# Substitutions in a minibinder against Fbxl16

The starting design is a 65-residue minibinder that lays a helix against its target and pairs a strand with the target's own. That target is Fbxl16 from Pancrustacea, possibly just one domain of it. All structures and binding effects here are predicted by computation, not measured at the bench.

Target sequence: MQTTNKIEPELSQSLRMHSLPHLTVLSLSGCSKVTDDGVELIAENLQKLRALDLSWCPRITDAALEYIACDLNQLEELTLDR

Starting design: GEEVIVIRNPKIPKEGTLIAYAIKMVLRNAEARGVKSVPLRVRDGDYIYDFILRDDVLVIIKRPQ

Here is the predicted structure of the unmutated complex.
Amino acid sequence: MQTTNKIEPELSQSLRMHSLPHLTVLSLSGCSKVTDDGVELIAENLQKLRALDLSWCPRITDAALEYIACDLNQLEELTLDR
Amino acid sequence: GEEVIVIRNPKIPKEGTLIAYAIKMVLRNAEARGVKSVPLRVRDGDYIYDFILRDDVLVIIKRPQ
């Protein structure tokens, strides 16, 4: 069995330097390019989030809410202002 | 205007409204964390929704922002 590992060195270093997995508050307010796929990655990787702001993110749909519901089980505040 | 809705033995709704997803979040959060009480606040620009689950009772409080 052969596994191809393409983990980018700069991505790995960024995760170590920023301690992202422990983040509890994230605002993507006004990030017009964030998509449902981006929210999926956030939900899978930032599972300690207690507050998430997705206000004025026109590219997200109900699929993002599904990802949030599945993985962000410590969430206490969700903001979706438009 | 404050509105309060009380739901006993809440279940994951079939419909895909914001409220339905918030209920799903609260129920899944309580299950995943193994706790009896889970709060969730959702803001949609016009209203603040507080979802308060304790045991088998869900209280939803809707008020203007």
């Amino acid at each position: 069995m052969q596994t191809t590992n393409k983990i980018e060195p700069e991505l790995s270093q960024s995760l170590r330097m920023h301690s992202l997995p422990h983040l509890t508050v994230l605002s993507l307010s006004g990030c017009s390019k964030v998509t449902d796929d981006g929210v999926e990655l956030i939900a899978e990787n930032l599972q300690k989030l207690r507050a998430l702001d997705l206000s004025w993110c026109p590219r997200i749909t109900d699929a993002a809410l599904e990802y949030i519901a599945c993985d962000l089980n410590q969430l206490e505040e969700l903001t979706l202002d438009r | 205007g404050e509105e309060v809705i009380v739901i006993r033995n809440p279940k994951i709704p079939k419909e895909g409204t914001l409220i339905a997803y918030a209920i799903k979040m609260v129920l899944r959060n309580a299950e995943a964390r193994g706790v009896k009480s889970v709060p969730l606040r959702v803001r949609d620009g016009d209203y603040i929704y507080d979802f308060i689950l304790r045991d088998d009772v869900l209280v939803i409080i809707k008020r203007p922002q």

Along the binder's first helix, Y21 and M25 cover a largely nonpolar patch around target L65, and K24 forms a salt bridge with target E66. Binder R28 and N29 hydrogen-bond to the target backbone, while L18, A32 and R33 add packing. On the binder's second strand, R41 and R43 pair backbone to backbone with target E76, L78 and L80.

Each variant is compared with its parent, the best design so far.

## Variant 1: Y21N

What happens when a small amide replaces this helix tyrosine?

Prediction: Y21N is expected to hurt binding. The tyrosine rests against target D62, L65 and E66, whereas asparagine loses D62. The shorter side chain probably covers too little of the target helix, even though binder N29 gains a hydrogen bond to the backbone of target N73.

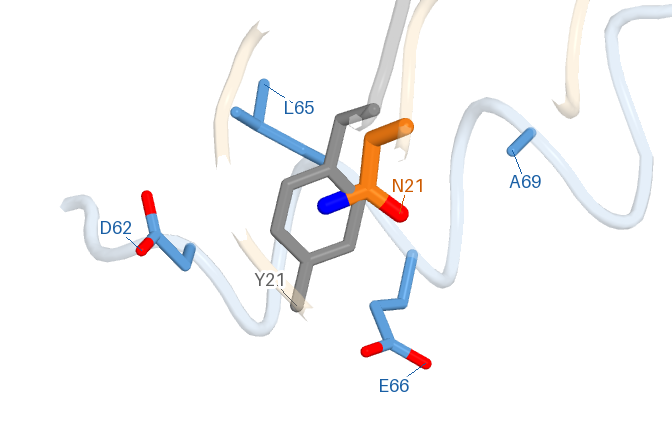
Y21N, with the old side chain gray, the new one orange, and target D62, L65, E66 and A69 blue. These views use one predicted model apiece and draw its polar contacts as dashes; some don't hold up in repeat predictions, and the text doesn't count them.

## Variant 2: M25W

How does tryptophan fare in the middle of the helix?

Prediction: M25W is expected to hurt badly. Methionine nestles among target L65, I68, A69 and L78. The tryptophan variant cannot be placed reliably, so its contacts are uncertain, but a rigid double ring may be too bulky for this space.

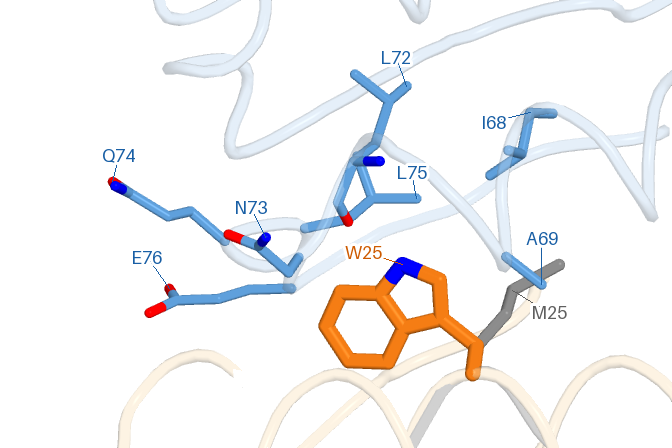
M25W, laid onto the parent's pose, with target I68, A69 and L72 through E76.

## Variant 3: L40F

What does an aromatic ring do on the binder's strand?

Prediction: L40F should hurt predicted binding. Leucine lies against target E76. Phenylalanine also reaches target L75, and binder R41 picks up target E77. The added contact does not explain the loss, though the ring's shape may fit less well.

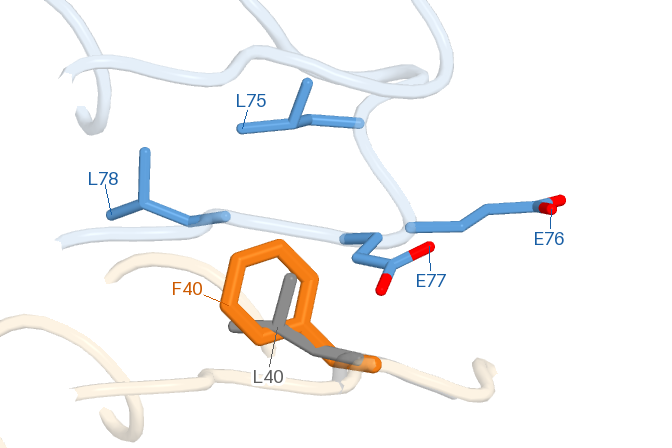
L40F beside target L75, E76, E77 and L78.

## Variant 4: A22G

Does removing a methyl group from the helix matter?

Prediction: A22G is expected to help. Neither alanine nor glycine makes lasting contact with the target, so the contacts offer no explanation. Glycine usually destabilizes helices, but here it might let the binder settle differently. A22G is carried forward in the new parent.

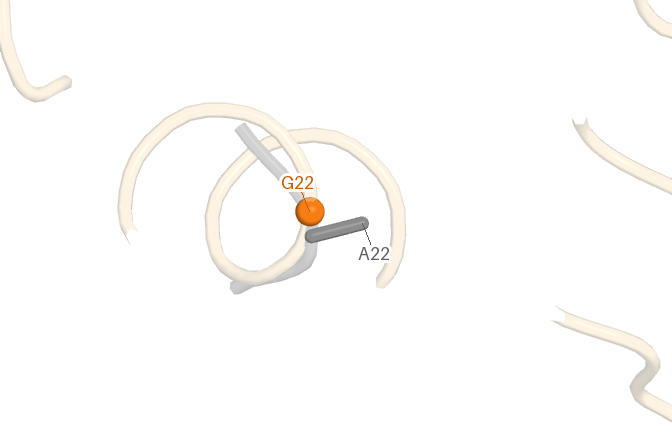
A22G, with no target residue near enough to be drawn.

## Variant 5: R41D

What follows from reversing a charge on the pairing strand?

Prediction: R41D is expected to hurt severely. The backbone hydrogen bonds to target E76 and L78 survive, which points to the side chain. Aspartate is plausibly repelled by the target's acidic E76 and E77.

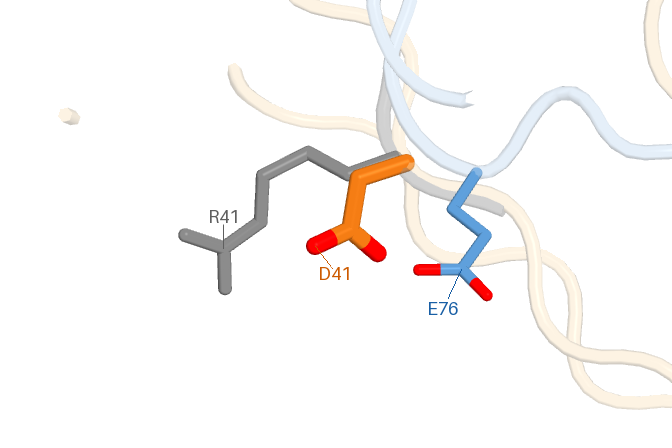
R41D next to target E76.

## Variant 6: Y21D

How does the target respond to an acid in place of tyrosine?

Prediction: Y21D hurts modelled binding greatly. Of the tyrosine's packing partners, aspartate keeps only target L65, and its charge sits close to target D62. Binder N29 also loses its hydrogen bond to target L75, and binder R33 leaves target Q74. Repulsion probably compounds the lost packing.

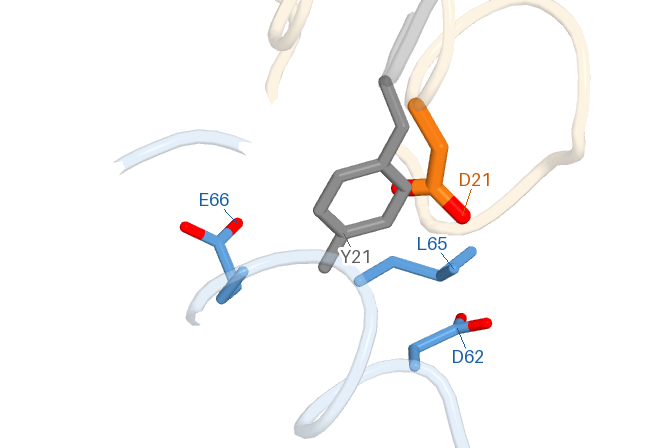
Y21D facing target D62, L65 and E66.

## Variant 7: D44Q

What if the loop after the strand trades an acid for an amide?

Prediction: D44Q is expected to hurt. Aspartate only grazes target L80, D81 and R82, while glutamine settles against L80. That firmer contact does not account for the result; the short aspartate may suit the binder's turn better.

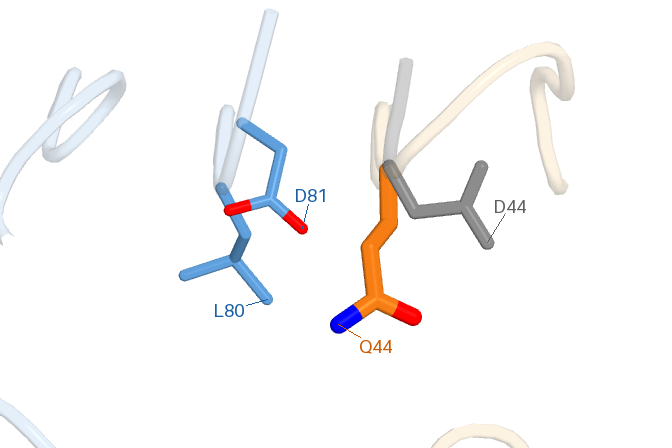
D44Q near target L80 and D81.

## Variant 8: Y21T

How does a small, branched side chain compare with the ring?

Prediction: Expect Y21T to hurt a great deal. Threonine touches target L65 but gives up D62 and E66. It seems too short to span the patch, and its branching is generally unfavorable in a helix.

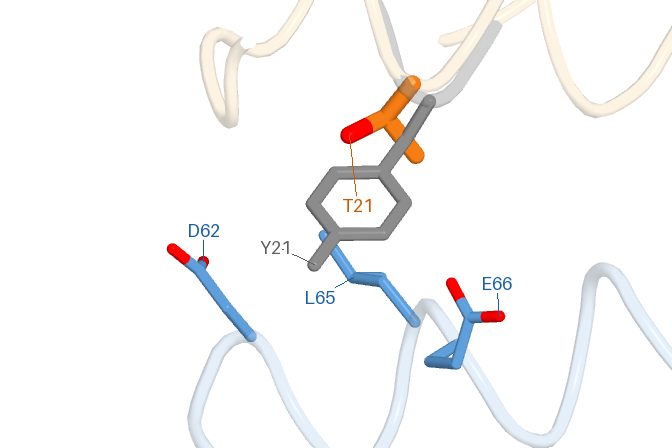
Y21T opposite target D62, L65 and E66.

## Variant 9: D44E

What happens if the loop's acid grows by one carbon?

Prediction: D44E is expected to hurt. Like glutamine, glutamate exchanges glancing contacts for packing against target L80, and this time binder G45 loses its backbone hydrogen bond to target D81. Both longer residues fall behind whatever their charge, suggesting that length matters here.

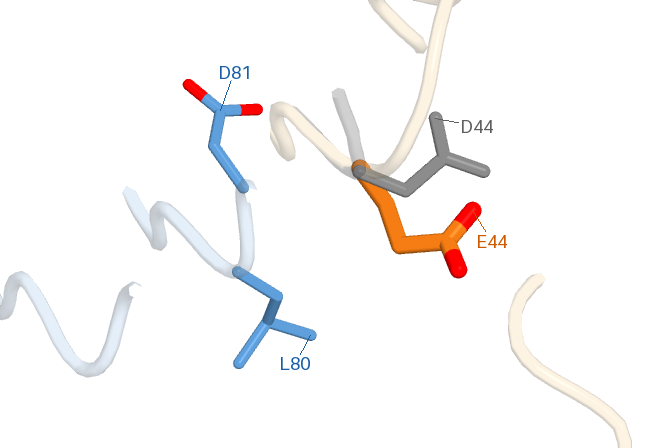
D44E alongside target L80 and D81.

## Variant 10: G45R

What does arginine do in place of the loop glycine?

Prediction: G45R hurts computed binding. Glycine's backbone hydrogen bond to target D81 disappears, and arginine merely brushes that residue despite their opposite charges. The bond may depend on a backbone shape that glycine adopts more easily.

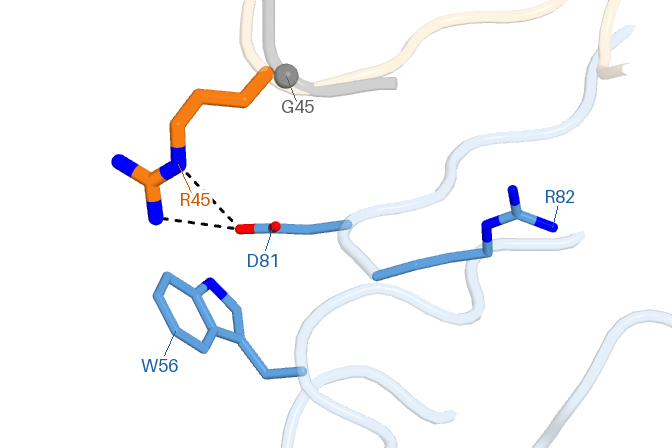
G45R with target W56, D81 and R82.

## Variant 11: Y21F

What changes when the tyrosine loses only its hydroxyl?

Prediction: Y21F is expected to hurt. The ring keeps target L65 but leaves D62 and E66 for I68, A69 and L78. Binder M25, in turn, swaps target L78 for L75. The hydroxyl may hold the ring toward the patch's polar rim, out of the methionine's space.

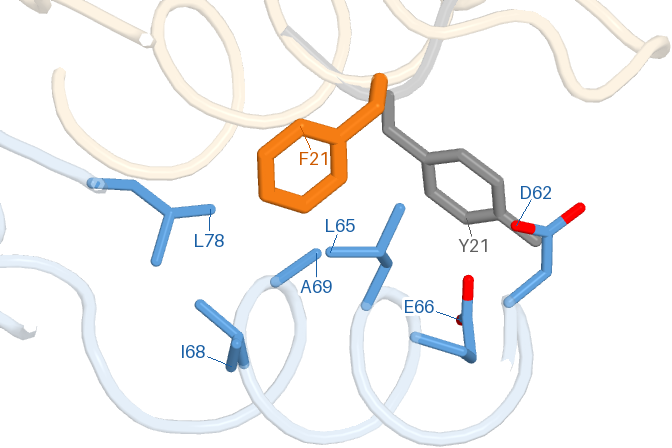
Y21F among target D62, L65, E66, I68, A69 and L78.

## Variant 12: N29R

How does a long, positive side chain fare beside the target's loop?

Prediction: N29R is expected to hurt sharply. Arginine, like asparagine, lies against target N73 and hydrogen-bonds to the backbone of target L75. These unchanged contacts leave the drop unexplained, although the extra bulk or charge may be hard to accommodate.

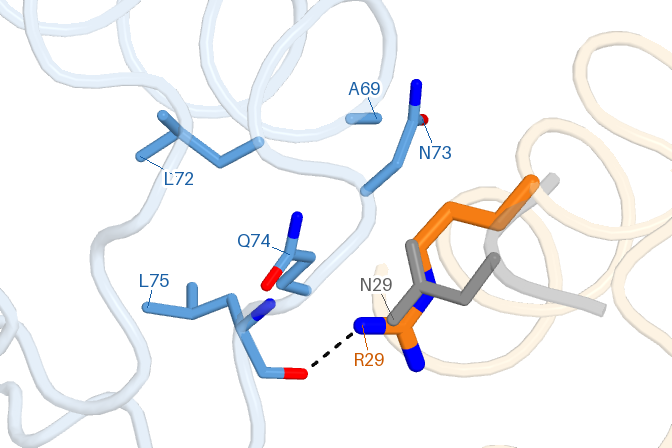
N29R beside target A69, L72, N73, Q74 and L75.

## Variant 13: L40Q

What if the strand's leucine becomes polar?

Prediction: L40Q hurts predicted binding heavily. Leucine rests on target E76, but no dependable placement emerges with glutamine. A nonpolar side chain may be needed to seat this part of the strand.

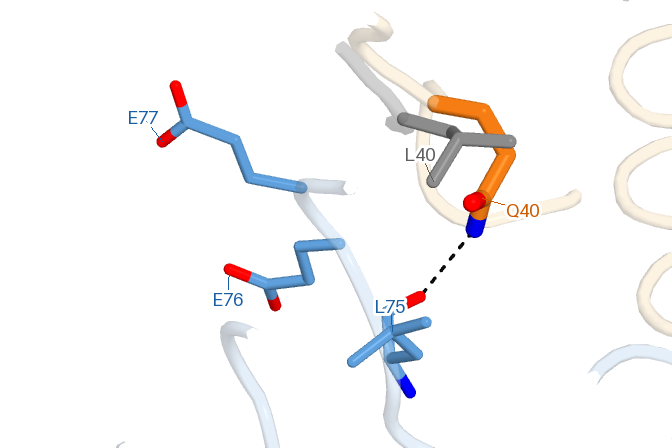
L40Q with target L75, E76 and E77.

## Variant 14: R43Q

How does a neutral amide compare with this strand arginine?

Prediction: R43Q is expected to hurt. Backbone pairing with target L78 and L80 persists, as does packing against T79. The salt bridge to target E77, however, becomes an ordinary hydrogen bond, so lost charge attraction is the likely cost.

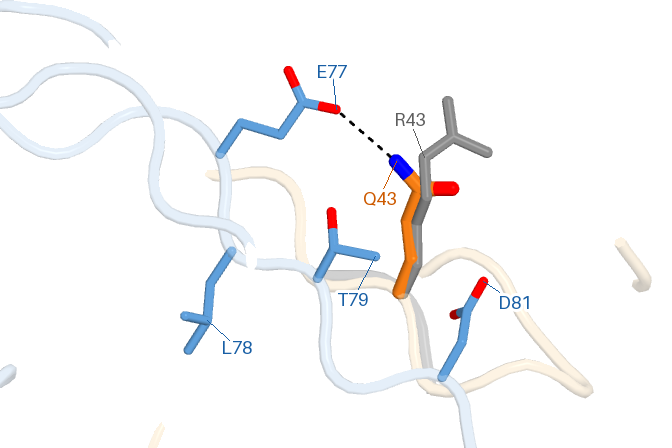
R43Q across from target E77, L78, T79 and D81.

## Variant 15: L40I

Does it matter where the leucine's side chain branches?

Prediction: Expect L40I to hurt. Isoleucine still meets target E76, but binder M25 loses target I68, while binder N29 gains a hydrogen bond to the backbone of target N73. Together with L40F, this suggests that leucine's shape matters as well as its nonpolar character.

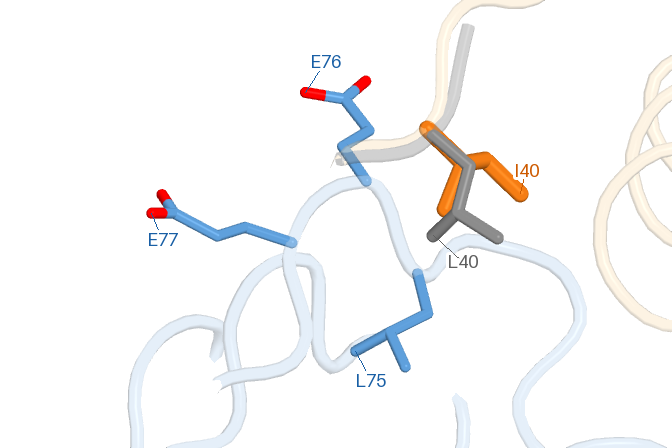
L40I against target L75, E76 and E77.

## Variant 16: R41L

What happens when leucine takes this arginine's place?

Prediction: R41L is expected to leave binding about the same. Leucine preserves the backbone hydrogen bonds to target E76 and L78 and adds packing against E77. Positive charge thus seems dispensable, and R41D probably suffers from the negative charge it introduces. The parent keeps R41.

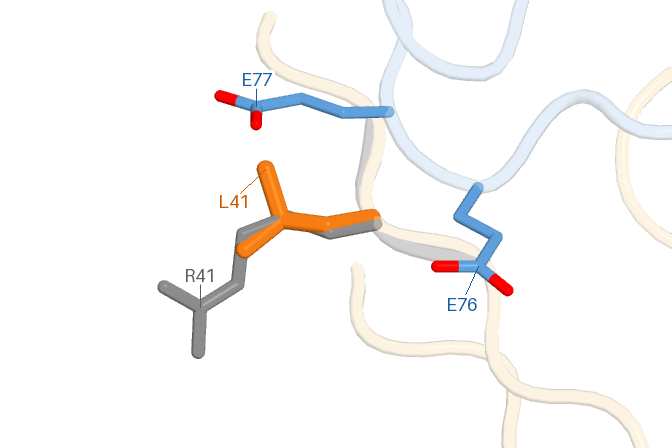
R41L beside target E76 and E77.

## Variant 17: N29Q

What does lengthening the helix's amide by one carbon do?

Prediction: N29Q is expected to help. Glutamine retains the contact with target N73 and the hydrogen bond to the backbone of target L75, and binder R33 now leans on N73 too. A little more reach, without arginine's bulk or charge, may fit this loop better. N29Q joins A22G in the parent.

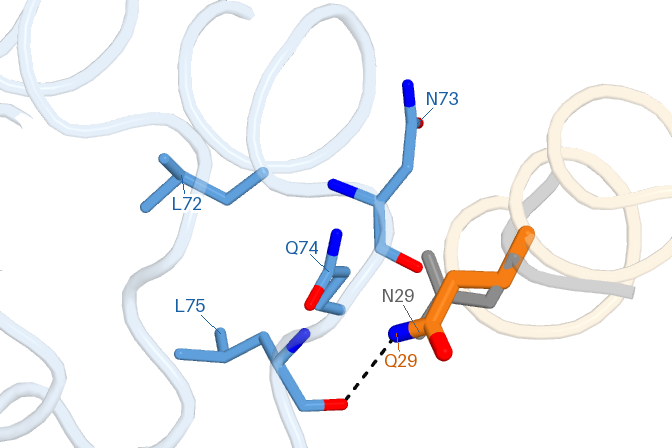
N29Q along target L72, N73, Q74 and L75.

## Variant 18: Y21N

How does asparagine fare once the parent carries A22G+N29Q?

Prediction: Here Y21N is expected to hurt greatly. Asparagine holds on to target L65 but loses both D62 and E66. Binder K24 loses its packing against target A69, and binder R28 trades its hydrogen bond to that residue's backbone for a salt bridge with target E66. The tyrosine appears to help position its neighbors.

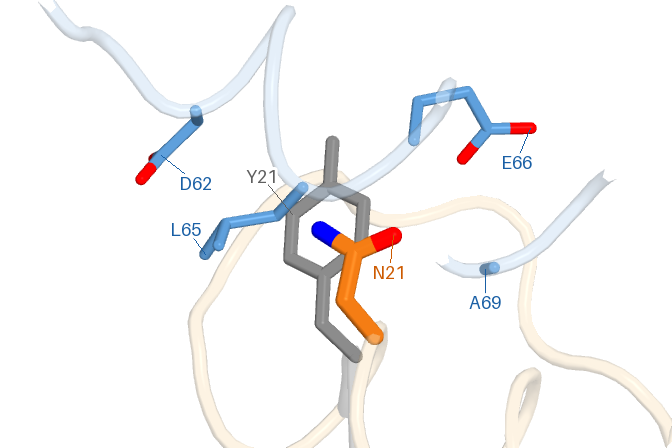
Y21N with target D62, L65, E66 and A69.

## Variant 19: Y21F

And how does phenylalanine fare in this parent?

Prediction: Y21F again hurts modelled binding. The ring shifts from target D62 and E66 toward I68, A69 and L78, while binder M25 loses target L65 and L78 and gains L75. The repeated shift supports the idea that phenylalanine competes with the methionine for space.

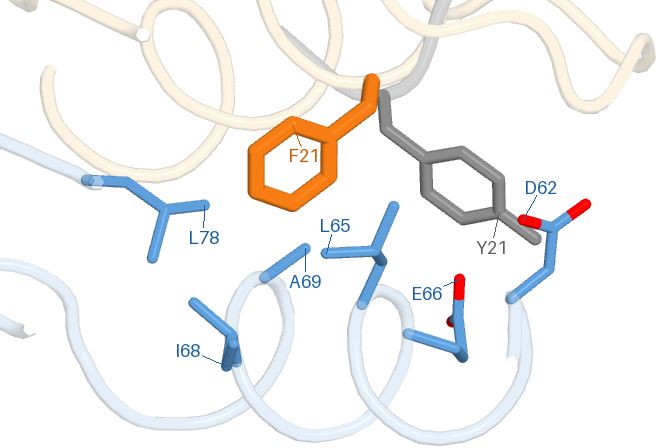
Y21F amid target D62, L65, E66, I68, A69 and L78.

## The resulting design

The best design is A22G+N29Q. It is predicted to bind far better than the start, with a confidently modelled interface.

Final sequence: GEEVIVIRNPKIPKEGTLIAYGIKMVLRQAEARGVKSVPLRVRDGDYIYDFILRDDVLVIIKRPQ

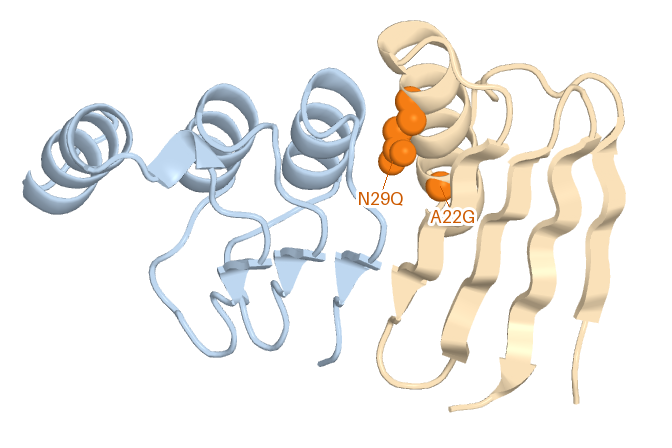
The whole final complex, with the target pale blue, the binder pale orange, and A22G and N29Q marked by orange spheres.

## What this target wants from a binder

On the binder's helix, the predictions favor tyrosine at 21, spanning target D62, L65 and E66, and flexible, nonpolar methionine at 25 beside it. They favor a neutral amide at 29, preferably glutamine, bonded to the backbone of target L75. Glycine is preferred to alanine at 22, for reasons the contacts do not reveal. Binder K24 and R28 supply polar contacts, though neither is varied here.

Along the binder's strand, the predictions favor backbone pairing with target E76, L78 and L80, supported by leucine at 40 and a positive side chain at 43 facing target E77. Binder position 41 accepts arginine or leucine. In the following loop, short D44 and flexible G45 are preferred, with the glycine bonded to target D81.

The computed losses are largest for small polar residues at binder position 21, tryptophan at 25, arginine at 29, glutamine at 40 and an acid at 41. These are the choices to avoid, and extra contact alone is no assurance of better predicted binding.